# Shaping a Nanobody Against a DUF4402 Protein

We begin with a 120-residue nanobody and its target, a DUF4402 domain-containing protein from a marine sediment metagenome.

Target sequence: MSDKRELGERPSFPVASTAFAQLSFPNGATGATLIDTATLNINGVIEQIEIEISTFTDGAKTMTINIASAQNANLFNEGSLADATTHLKQALSFKNSADADFNPALVDGALTLTGTISGDPGASGGTVDVTIFYR

Starting design: QVQLVETGGGLVQAGGSLRLSCAASGNISSLNIMGWFRQAPGKQRELVAAILSNGYKIYADSVKGRFTISRDNTKGSVYLQMNSLKPEDTAVYYCAATSSPDHSHEFDYWGRGTQVTVSS

Structure prediction before any mutation:
């Protein structure tokens, strides 16, 4: 029994390691519940960040996502991220820093993921799935 | 196991400035997020600003550019510099903190609050 894909005689490709965390925001979010945090453990260079935001009942609400290390509070920081969208953020892969969504970072240890929602997401609440791809 | 005490509130004219201070005592090395919340009569308590132990800062849109939060992790103190104050900034201001590293939906520790009154 083969686990090969339909393309199954392709050479193996190097794959990035991943780290994943989910943030949650309740119906009626206000005050402190506008913020959620999680810890991500990385040992390598961050190449891509995938931010999947659930559909909010109040689709006018947006997310701000920050990722910080002990040494850099703004390793990644983006606001006004719309719900019902997967936001794909690429590190500079060697063209120049002007074309990247964020600069590559070598990380050895814990990162703090912080999400801040702009207001009450409504009856369904909200979730944010963050996947970091690193080598 | 953490106690928070606010100081620095008072009466100030519109356009003026105040600096709020919050001293934490107890197991302060475990604190992840510290921040300031405010509640005006008849309104819900709202976030003003928060700061994580790693230095990341969060501000409510209504105070961006006017208020600055800062933190001394060694002392367990958090500060709110409030400039260009407006009458709508009148509220009781509360210092709050949480030690939760993940899913910090509620702040665990709250101070008693300090009154800020901004006169026209």
């Amino acid at each position: 029994m083969s686990d090969k894909r339909e393309l199954g005689e392709r050479p193996s490709f190097p794959v990035a390691s991943t780290a994943f965390a989910q943030l949650s925001f309740p119906n009626g979010a206000t005050g402190a519940t506008l913020i959620d945090t999680a810890t991500l453990n990385i040992n390598g260079v961050i190449e891509q960040i995938e931010i999947e935001i659930s559909t909010f009942t109040d689709g006018a609400k947006t997310m701000t996502i920050n990722i910080a290390s002990a040494q850099n509070a703004n390793l990644f920081n983006e606001g006004s991220l719309a719900d019902a969208t997967t936001h794909l953020k690429q590190a500079l892969s060697f063209k120049n820093s002007a074309d990247a969504d964020f600069n590559p970072a070598l990380v050895d240890g814990a990162l703090t993921l912080t999400g801040t929602i702009s207001g009450d997401p409504g009856a369904s609440g909200g979730t944010v799935d963050v996947t970091i791809f690193y080598r | 196991q953490v106690q928070l005490v606010e100081t620095g509130g008072g009466l100030v004219q519109a356009g003026g400035s105040l600096r709020l201070s919050c001293a934490a005592s107890g197991n302060i090395s475990s604190l992840n997020i510290m921040g300031w919340f405010r509640q005006a009569p008849g309104k819900q308590r709202e976030l003003v600003a928060a700061i994580l132990s790693n230095g990341y800062k969060i501000y409510a849109d209504s105070v961006k550019g006017r208020f600055t939060i800062s933190r001394d992790n060694t002392k367990g103190s958090v500060y709110l510099q409030m400039n260009s104050l407006k009458p709508e900034d009148t509220a009781v201001y509360y210092c709050a903190a949480t030690s939760s590293p993940d899913h910090s939906h509620e702040f665990d520790y709250w101070g008693r609050g300090t009154q800020v009154t901004v006169s026209s």

Every structure and binding outcome here is computed, not measured. Numbering runs sequentially along each chain, without an antibody scheme, and residues belong to the binder unless marked as the target's.

The nanobody's CDR3 loop hydrogen-bonds along a target strand at Asp36, Thr37 and Thr39. Phe37, Leu47, Ile58 and Phe107 cover a nonpolar patch made of target Gly31, Ala32 and Ile35. From CDR2, Asn54 and Tyr56 reach other target strands.

## Round 1: I33E

Q: Ile33, in CDR1, only grazes target Ile35 and Thr37. Would switching to the I33E variant improve predicted binding?

A: No, it is a large setback, and no reliable pose emerges. A carboxylate may be costly to strip of water beside the nonpolar target Ile35. The starting sequence remains our working design.

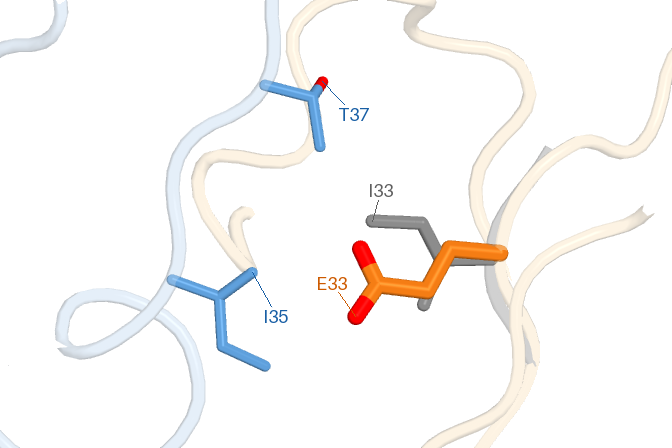
I33E overlaid on the earlier pose near target Ile35 and Thr37, with the old side chain gray, the new one orange and target residues blue. These views use one predicted model apiece and draw its polar contacts as dashes; a bond that most other predictions lack is treated as absent in the text.

## Round 2: Y56F and D102Q

Q: Tyr56 rests against target Asn66 and Thr114 and hydrogen-bonds to target Asn77. In CDR3, Asp102 touches target Ala38 and hydrogen-bonds to target Thr39. Do Y56F and D102Q weaken predicted binding?

A: Yes, greatly, and neither is kept. The binder's placement becomes uncertain. Losing the hydroxyl or the carboxylate could cost hydrogen bonds, but we cannot separate the two effects.

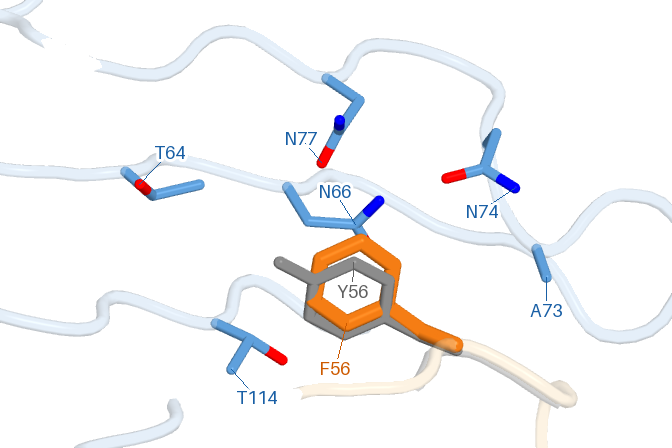
Y56F overlaid on the earlier pose, near target Asn66, Asn77 and Thr114.

## Round 3: N54V and Y56K

Q: Asn54 lies against target Ala68, near Tyr56 on target Asn66 and Thr114. Do N54V and Y56K loosen or tighten the modelled grip?

A: They loosen it sharply, so the working design stands. No dependable pose remains. Flexible, charged lysine may replace a flat ring poorly, and branched valine may strain the loop.

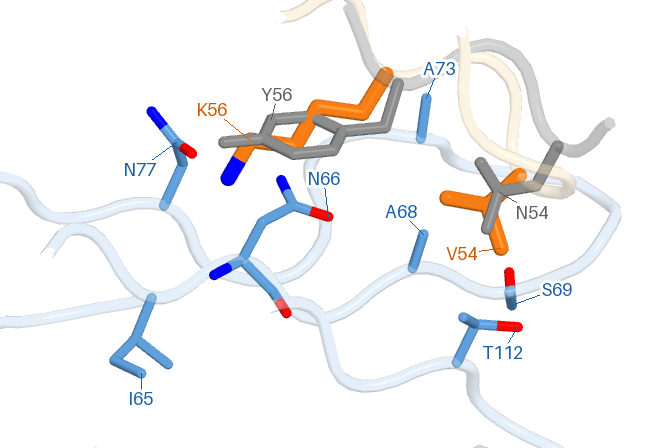
Y56K and N54V overlaid on the earlier pose, near target Asn66, Ala68 and Asn77.

## Round 4: P101R and S104T

Q: In CDR3, the Pro101 backbone hydrogen-bonds to target Thr37, while Ser104 bonds to target Asp36 and Thr37. Is the version with P101R and S104T predicted to be a better binder?

A: Yes, and it becomes the working design. Both positions keep their bonds, and Thr104 adds one to the backbone of target Thr37. Asp102 loses its contact with target Ala38 and one bond to target Thr39. Threonine favors extended backbones and may suit this strand, though replacing rigid proline could matter too.

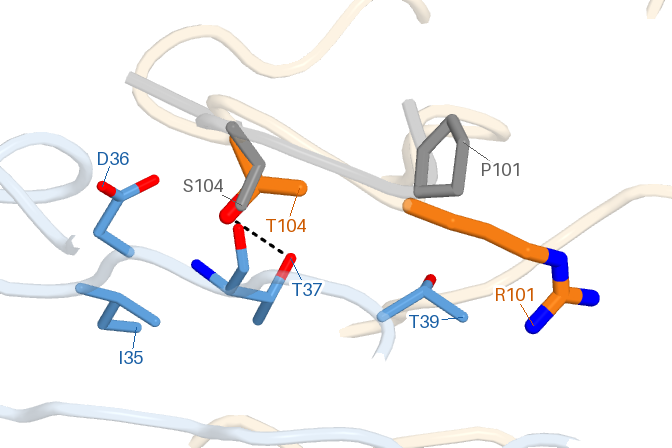
S104T and P101R beside target Ile35, Asp36, Thr37 and Thr39.

## Round 5: I58Y and F107V

Q: Ile58, in CDR2, meets target Ile35, and Phe107, in CDR3, covers target Ala32. Which word fits predicted binding with I58Y and F107V: stronger or weaker?

A: Weaker, by a wide margin, and both are dropped. The model finds no convincing arrangement. Tyrosine may crowd one part of the nonpolar patch while valine leaves another uncovered.

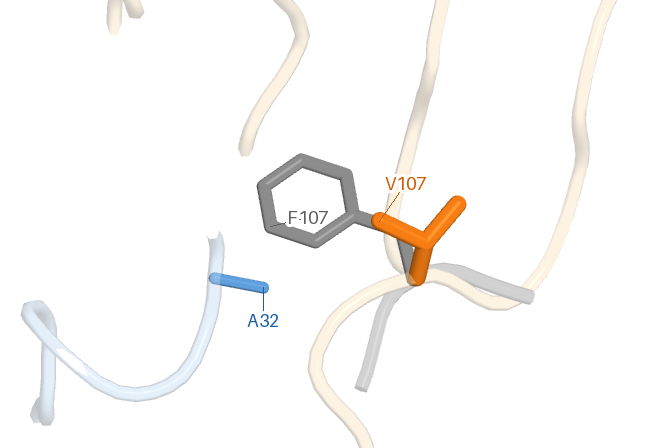
F107V overlaid on the earlier pose, beside target Ala32.

## Round 6: S53D

Q: Ser53, in CDR2, has no consistent contact with the target. Would trading the working design for the S53D variant improve predicted binding?

A: Yes, it is an improvement, and we carry it forward. Asp53 makes no consistent contact either, so the contacts do not explain the gain. An effect on loop shape or overall charge is possible.

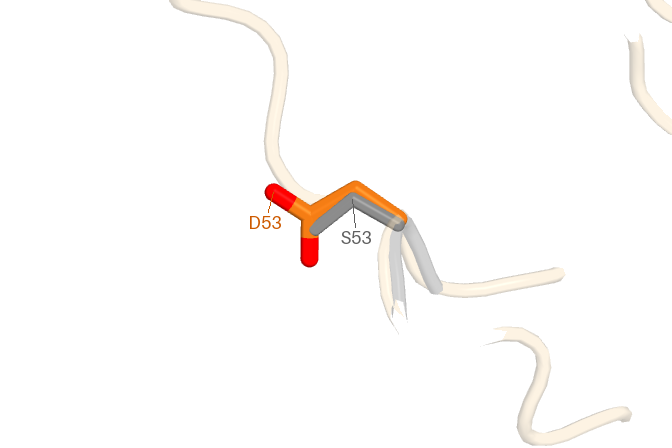
S53D, with no target residue near enough to be drawn.

## Round 7: R101A and F107L

Q: Arg101 bonds through its backbone to target Thr37, and Phe107 sits on target Ala32. Do R101A and F107L weaken computed binding?

A: Yes, they do, and we keep neither. Ala101 and Leu107 preserve those contacts, but Thr104 loses its bond to the backbone of target Thr37. Either smaller side chain might support CDR3 less well.

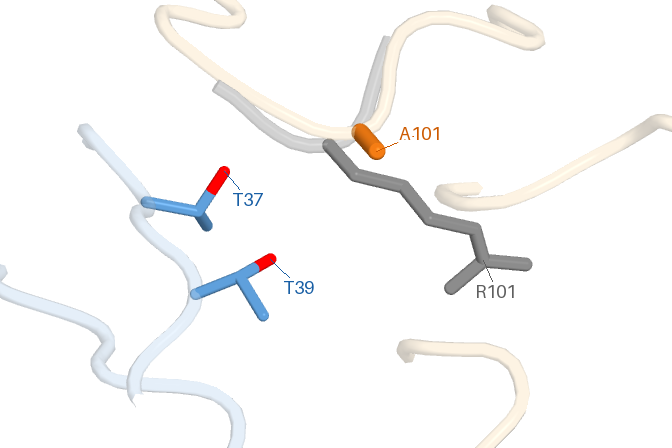
R101A near target Thr37 and Thr39.

## Round 8: N32S and Y56V

Q: Asn32, in CDR1, brushes target Thr37, while Tyr56 still leans on target Asn66 and Thr114. Do N32S and Y56V weaken or strengthen the predicted hold?

A: They weaken it greatly and are discarded. No trustworthy pose appears. Valine probably cannot span the surface the ring covers, although shortening Asn32 may contribute.

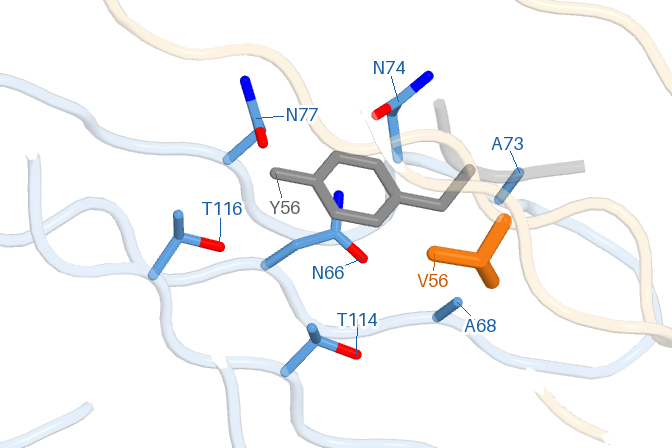
Y56V among target residues including Asn66, Asn77 and Thr114.

## Round 9: Y56L and T104N

Q: Tyr56 contacts target Asn66 and Thr114, and Thr104 hydrogen-bonds to target Asp36 and Thr37. Should we expect a better binder from Y56L and T104N?

A: No, a much poorer one, so the working design stays. The binding geometry is unresolved. Leucine lacks both ring and hydroxyl, and asparagine lacks threonine's preference for strands; either could be responsible.

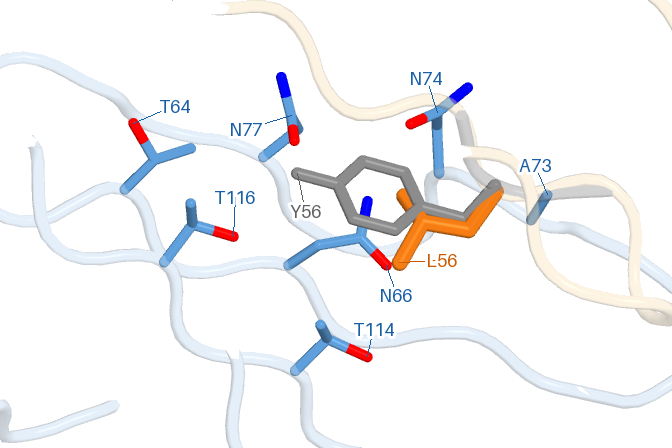
Y56L with target Asn66, Asn77, Thr114 and their neighbors.

## Round 10: G55E and Y56R

Q: Gly55, in CDR2, lightly touches target Ala73, and Tyr56 lies on target Asn66 and Thr114. With G55E and Y56R, is modelled binding stronger or weaker?

A: Far weaker, and the pair is set aside. The binder cannot be placed reliably. Glycine may permit a turn that glutamate resists, and arginine brings charge to uncharged partners.

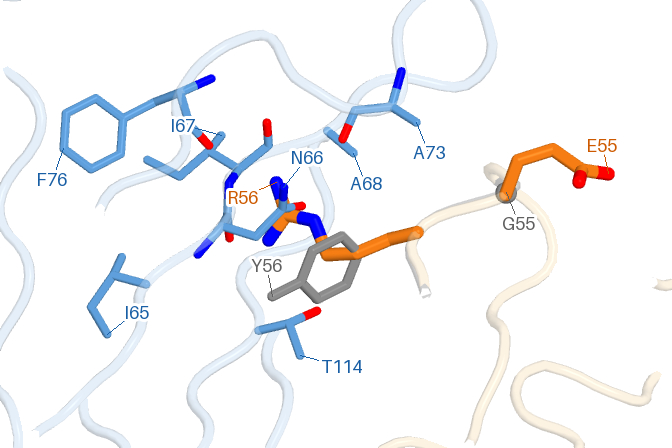
Y56R and G55E overlaid on the earlier pose, near target Asn66, Ala73 and Thr114.

## Round 11: G55D and Y56W

Q: Take the same residues, Gly55 by target Ala73 and Tyr56 on target Asn66 and Thr114. Would adopting G55D and Y56W improve predicted binding?

A: No, it is a major setback, and we adopt neither. There is no credible pose, despite the aromatic ring. Tryptophan may be too bulky, or the loop may need its glycine.

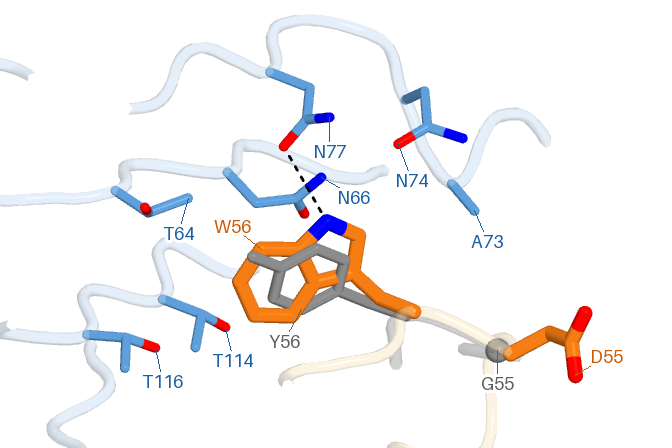
Y56W and G55D near target Asn66, Ala73 and Thr114.

## Round 12: I58E and D102Q

Q: Ile58 presses against target Ile35, and Asp102 hydrogen-bonds to the backbone of target Thr39. Are I58E and D102Q expected to weaken binding?

A: Yes, severely, and the working design is unchanged. The pose is too uncertain to read. Setting a charge against target Ile35 is a plausible cause, but D102Q also appears in round 2 and cannot be cleared.

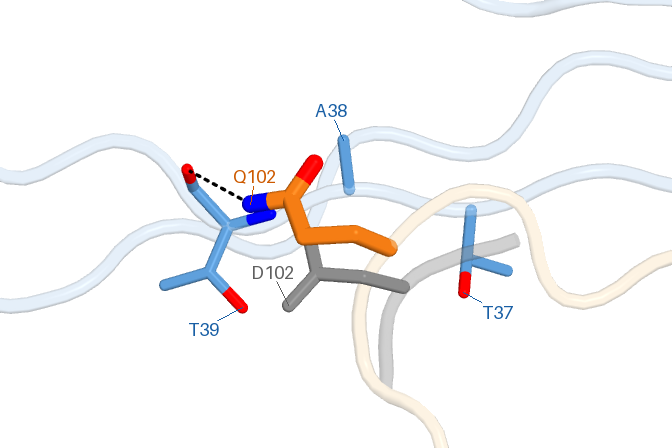
D102Q beside target Thr37, Ala38 and Thr39.

## Round 13: H105G and F107W

Q: In CDR3, His105 hydrogen-bonds to the backbone of target Ser24 and contacts target Thr33 and Asp36. Phe107 covers target Ala32. Do H105G and F107W weaken or strengthen the predicted grip?

A: They strengthen it, and both join the working design. Gly105 only skims target Ala32 and Thr33, while Trp107 rests on target Ala32. Asn32 gains a hydrogen bond to target Thr37, Leu52 meets target Thr114, and Thr104 bonds to the backbone of target Ile35.

In exchange, Asp102 releases the backbone of target Thr39, and His103 and Thr104 release that of target Thr37. Glycine may let the loop resettle while the larger ring covers more surface, but neither edit is tested alone.

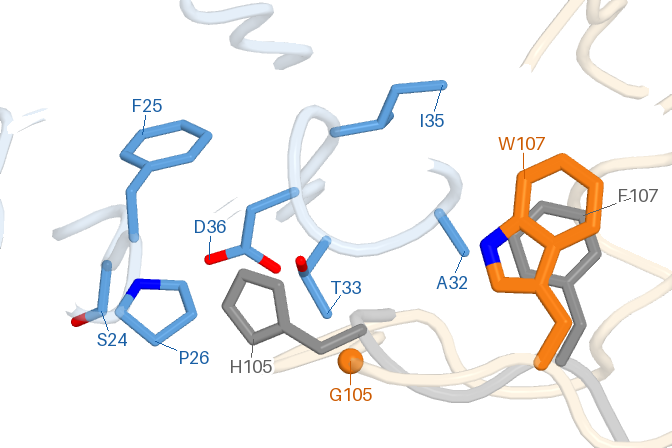
H105G and F107W near target Ser24, Ala32, Thr33 and Asp36.

## Round 14: I33E

Q: Ile33 still makes only glancing contact with target Ile35 and Thr37. On the present working design, does I33E give a better predicted binder?

A: No, a far poorer one, and Ile33 stays. As in round 1, no reliable pose emerges. The repeat suggests that this position tolerates negative charge badly, or that isoleucine supports the binder's own loops.

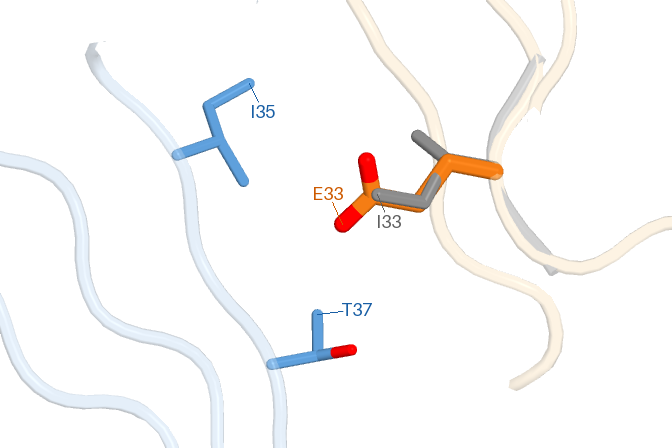
I33E overlaid on the earlier pose, beside target Ile35 and Thr37.

## Round 15: R101L

Q: Arg101 holds target Thr37 through a backbone hydrogen bond. Which describes computed binding with R101L: stronger or weaker?

A: Much weaker, so we retain Arg101. Leu101 settles against target Ile35 instead. Asn32 loses its bond to target Thr37, His103 its backbone bond to target Asp36, and Leu52 its contact with target Thr114. Leucine's attraction to a nonpolar partner may pull the interface out of alignment.

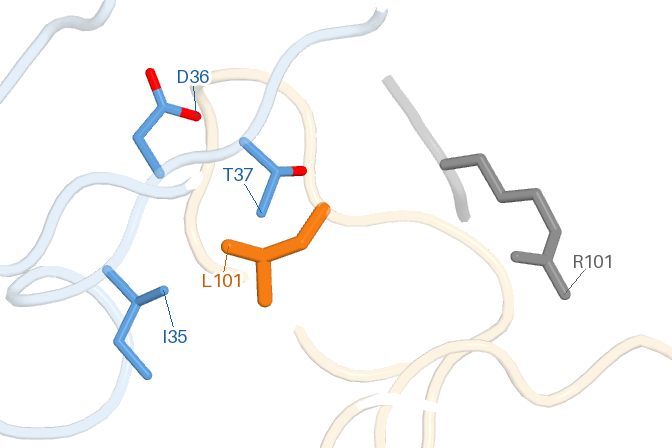
R101L near target Ile35, Asp36 and Thr37, with the old binder overlaid on the new pose.

## Round 16: I58L

Q: Ile58 sits against target Ile35. Would replacing the working design with the I58L variant improve predicted binding?

A: No, it is a large step back, and Ile58 remains. Leu58 still meets target Ile35, and Gly105 gains a backbone bond with target Thr33. However, Asn32, Leu47 and Leu52 lose their contacts with target Thr37, Gly31 and Thr114, respectively. These side chains are isomers, so the position of the branch probably affects how the binder seats.

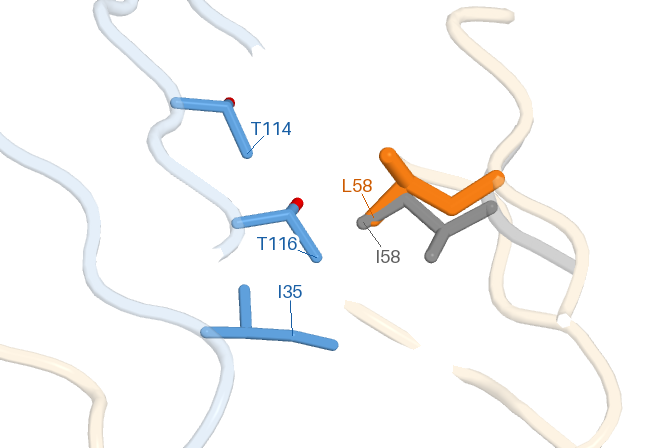
I58L near target Ile35, Thr114 and Thr116.

## Round 17: Y56T and D102N

Q: Tyr56 lies across target Asn66 and Thr114, while Asp102 now just brushes target Asp36, Thr37 and Ala38. Do Y56T and D102N weaken modelled binding?

A: Yes, greatly, and neither is kept. The binder has no well-defined placement. Threonine may be too short to stand in for tyrosine, though the lost charge at position 102 could also count.

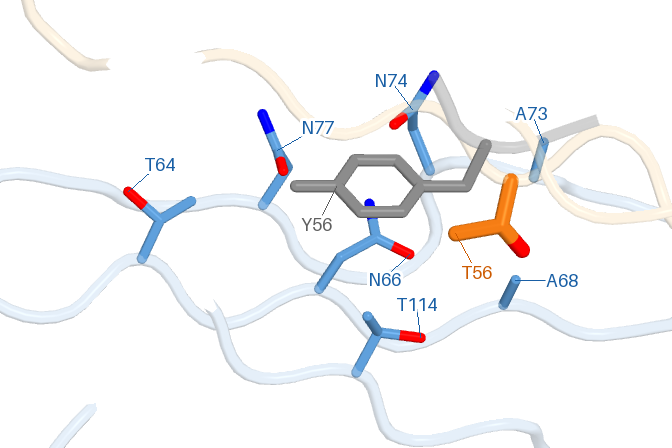
Y56T near target Asn66, Asn77 and Thr114.

## What this target wants

The best design is the one from round 13, carrying S53D, P101R, S104T, H105G and F107W. It is predicted to bind far better than the start, with a confidently modelled interface.

Final design: QVQLVETGGGLVQAGGSLRLSCAASGNISSLNIMGWFRQAPGKQRELVAAILDNGYKIYADSVKGRFTISRDNTKGSVYLQMNSLKPEDTAVYYCAATSSRDHTGEWDYWGRGTQVTVSS

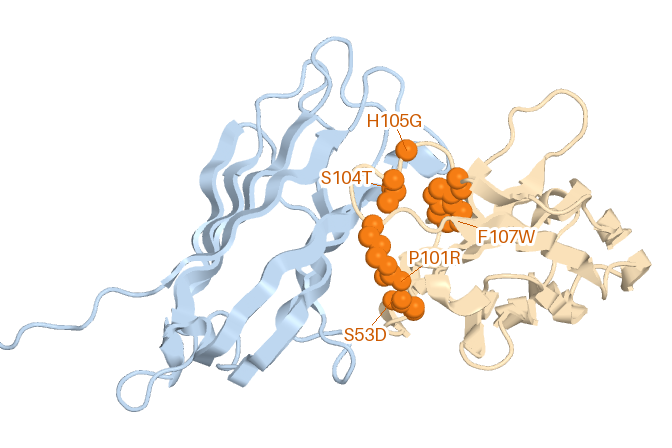
The whole final complex, with the target pale blue, the binder pale orange and side chains that differ from the start as orange spheres.

The predictions favor nonpolar cover over target Gly31, Ala32 and Ile35, supplied by Phe37, Leu47, a large aromatic at position 107 and isoleucine at 58. Along target Ile35 to Thr37, they favor hydrogen bonds from Asn32, Thr104 and the backbones of Arg101 and His103. Gly105 accompanies this arrangement, with Glu106 against target Thr33.

In CDR2, they favor Leu52, Asn54 and Tyr56 against target Thr114, Ala68 and Asn66, plus aspartate at 53 despite its lack of steady contact. Every variant lacking Tyr56 fares much worse, although each also carries a second edit.

The clearest things to avoid are those tested alone: glutamate at 33 and leucine at 58 or 101. With less certainty, the predictions also discourage replacing Gly55 or shrinking the side chain at 107.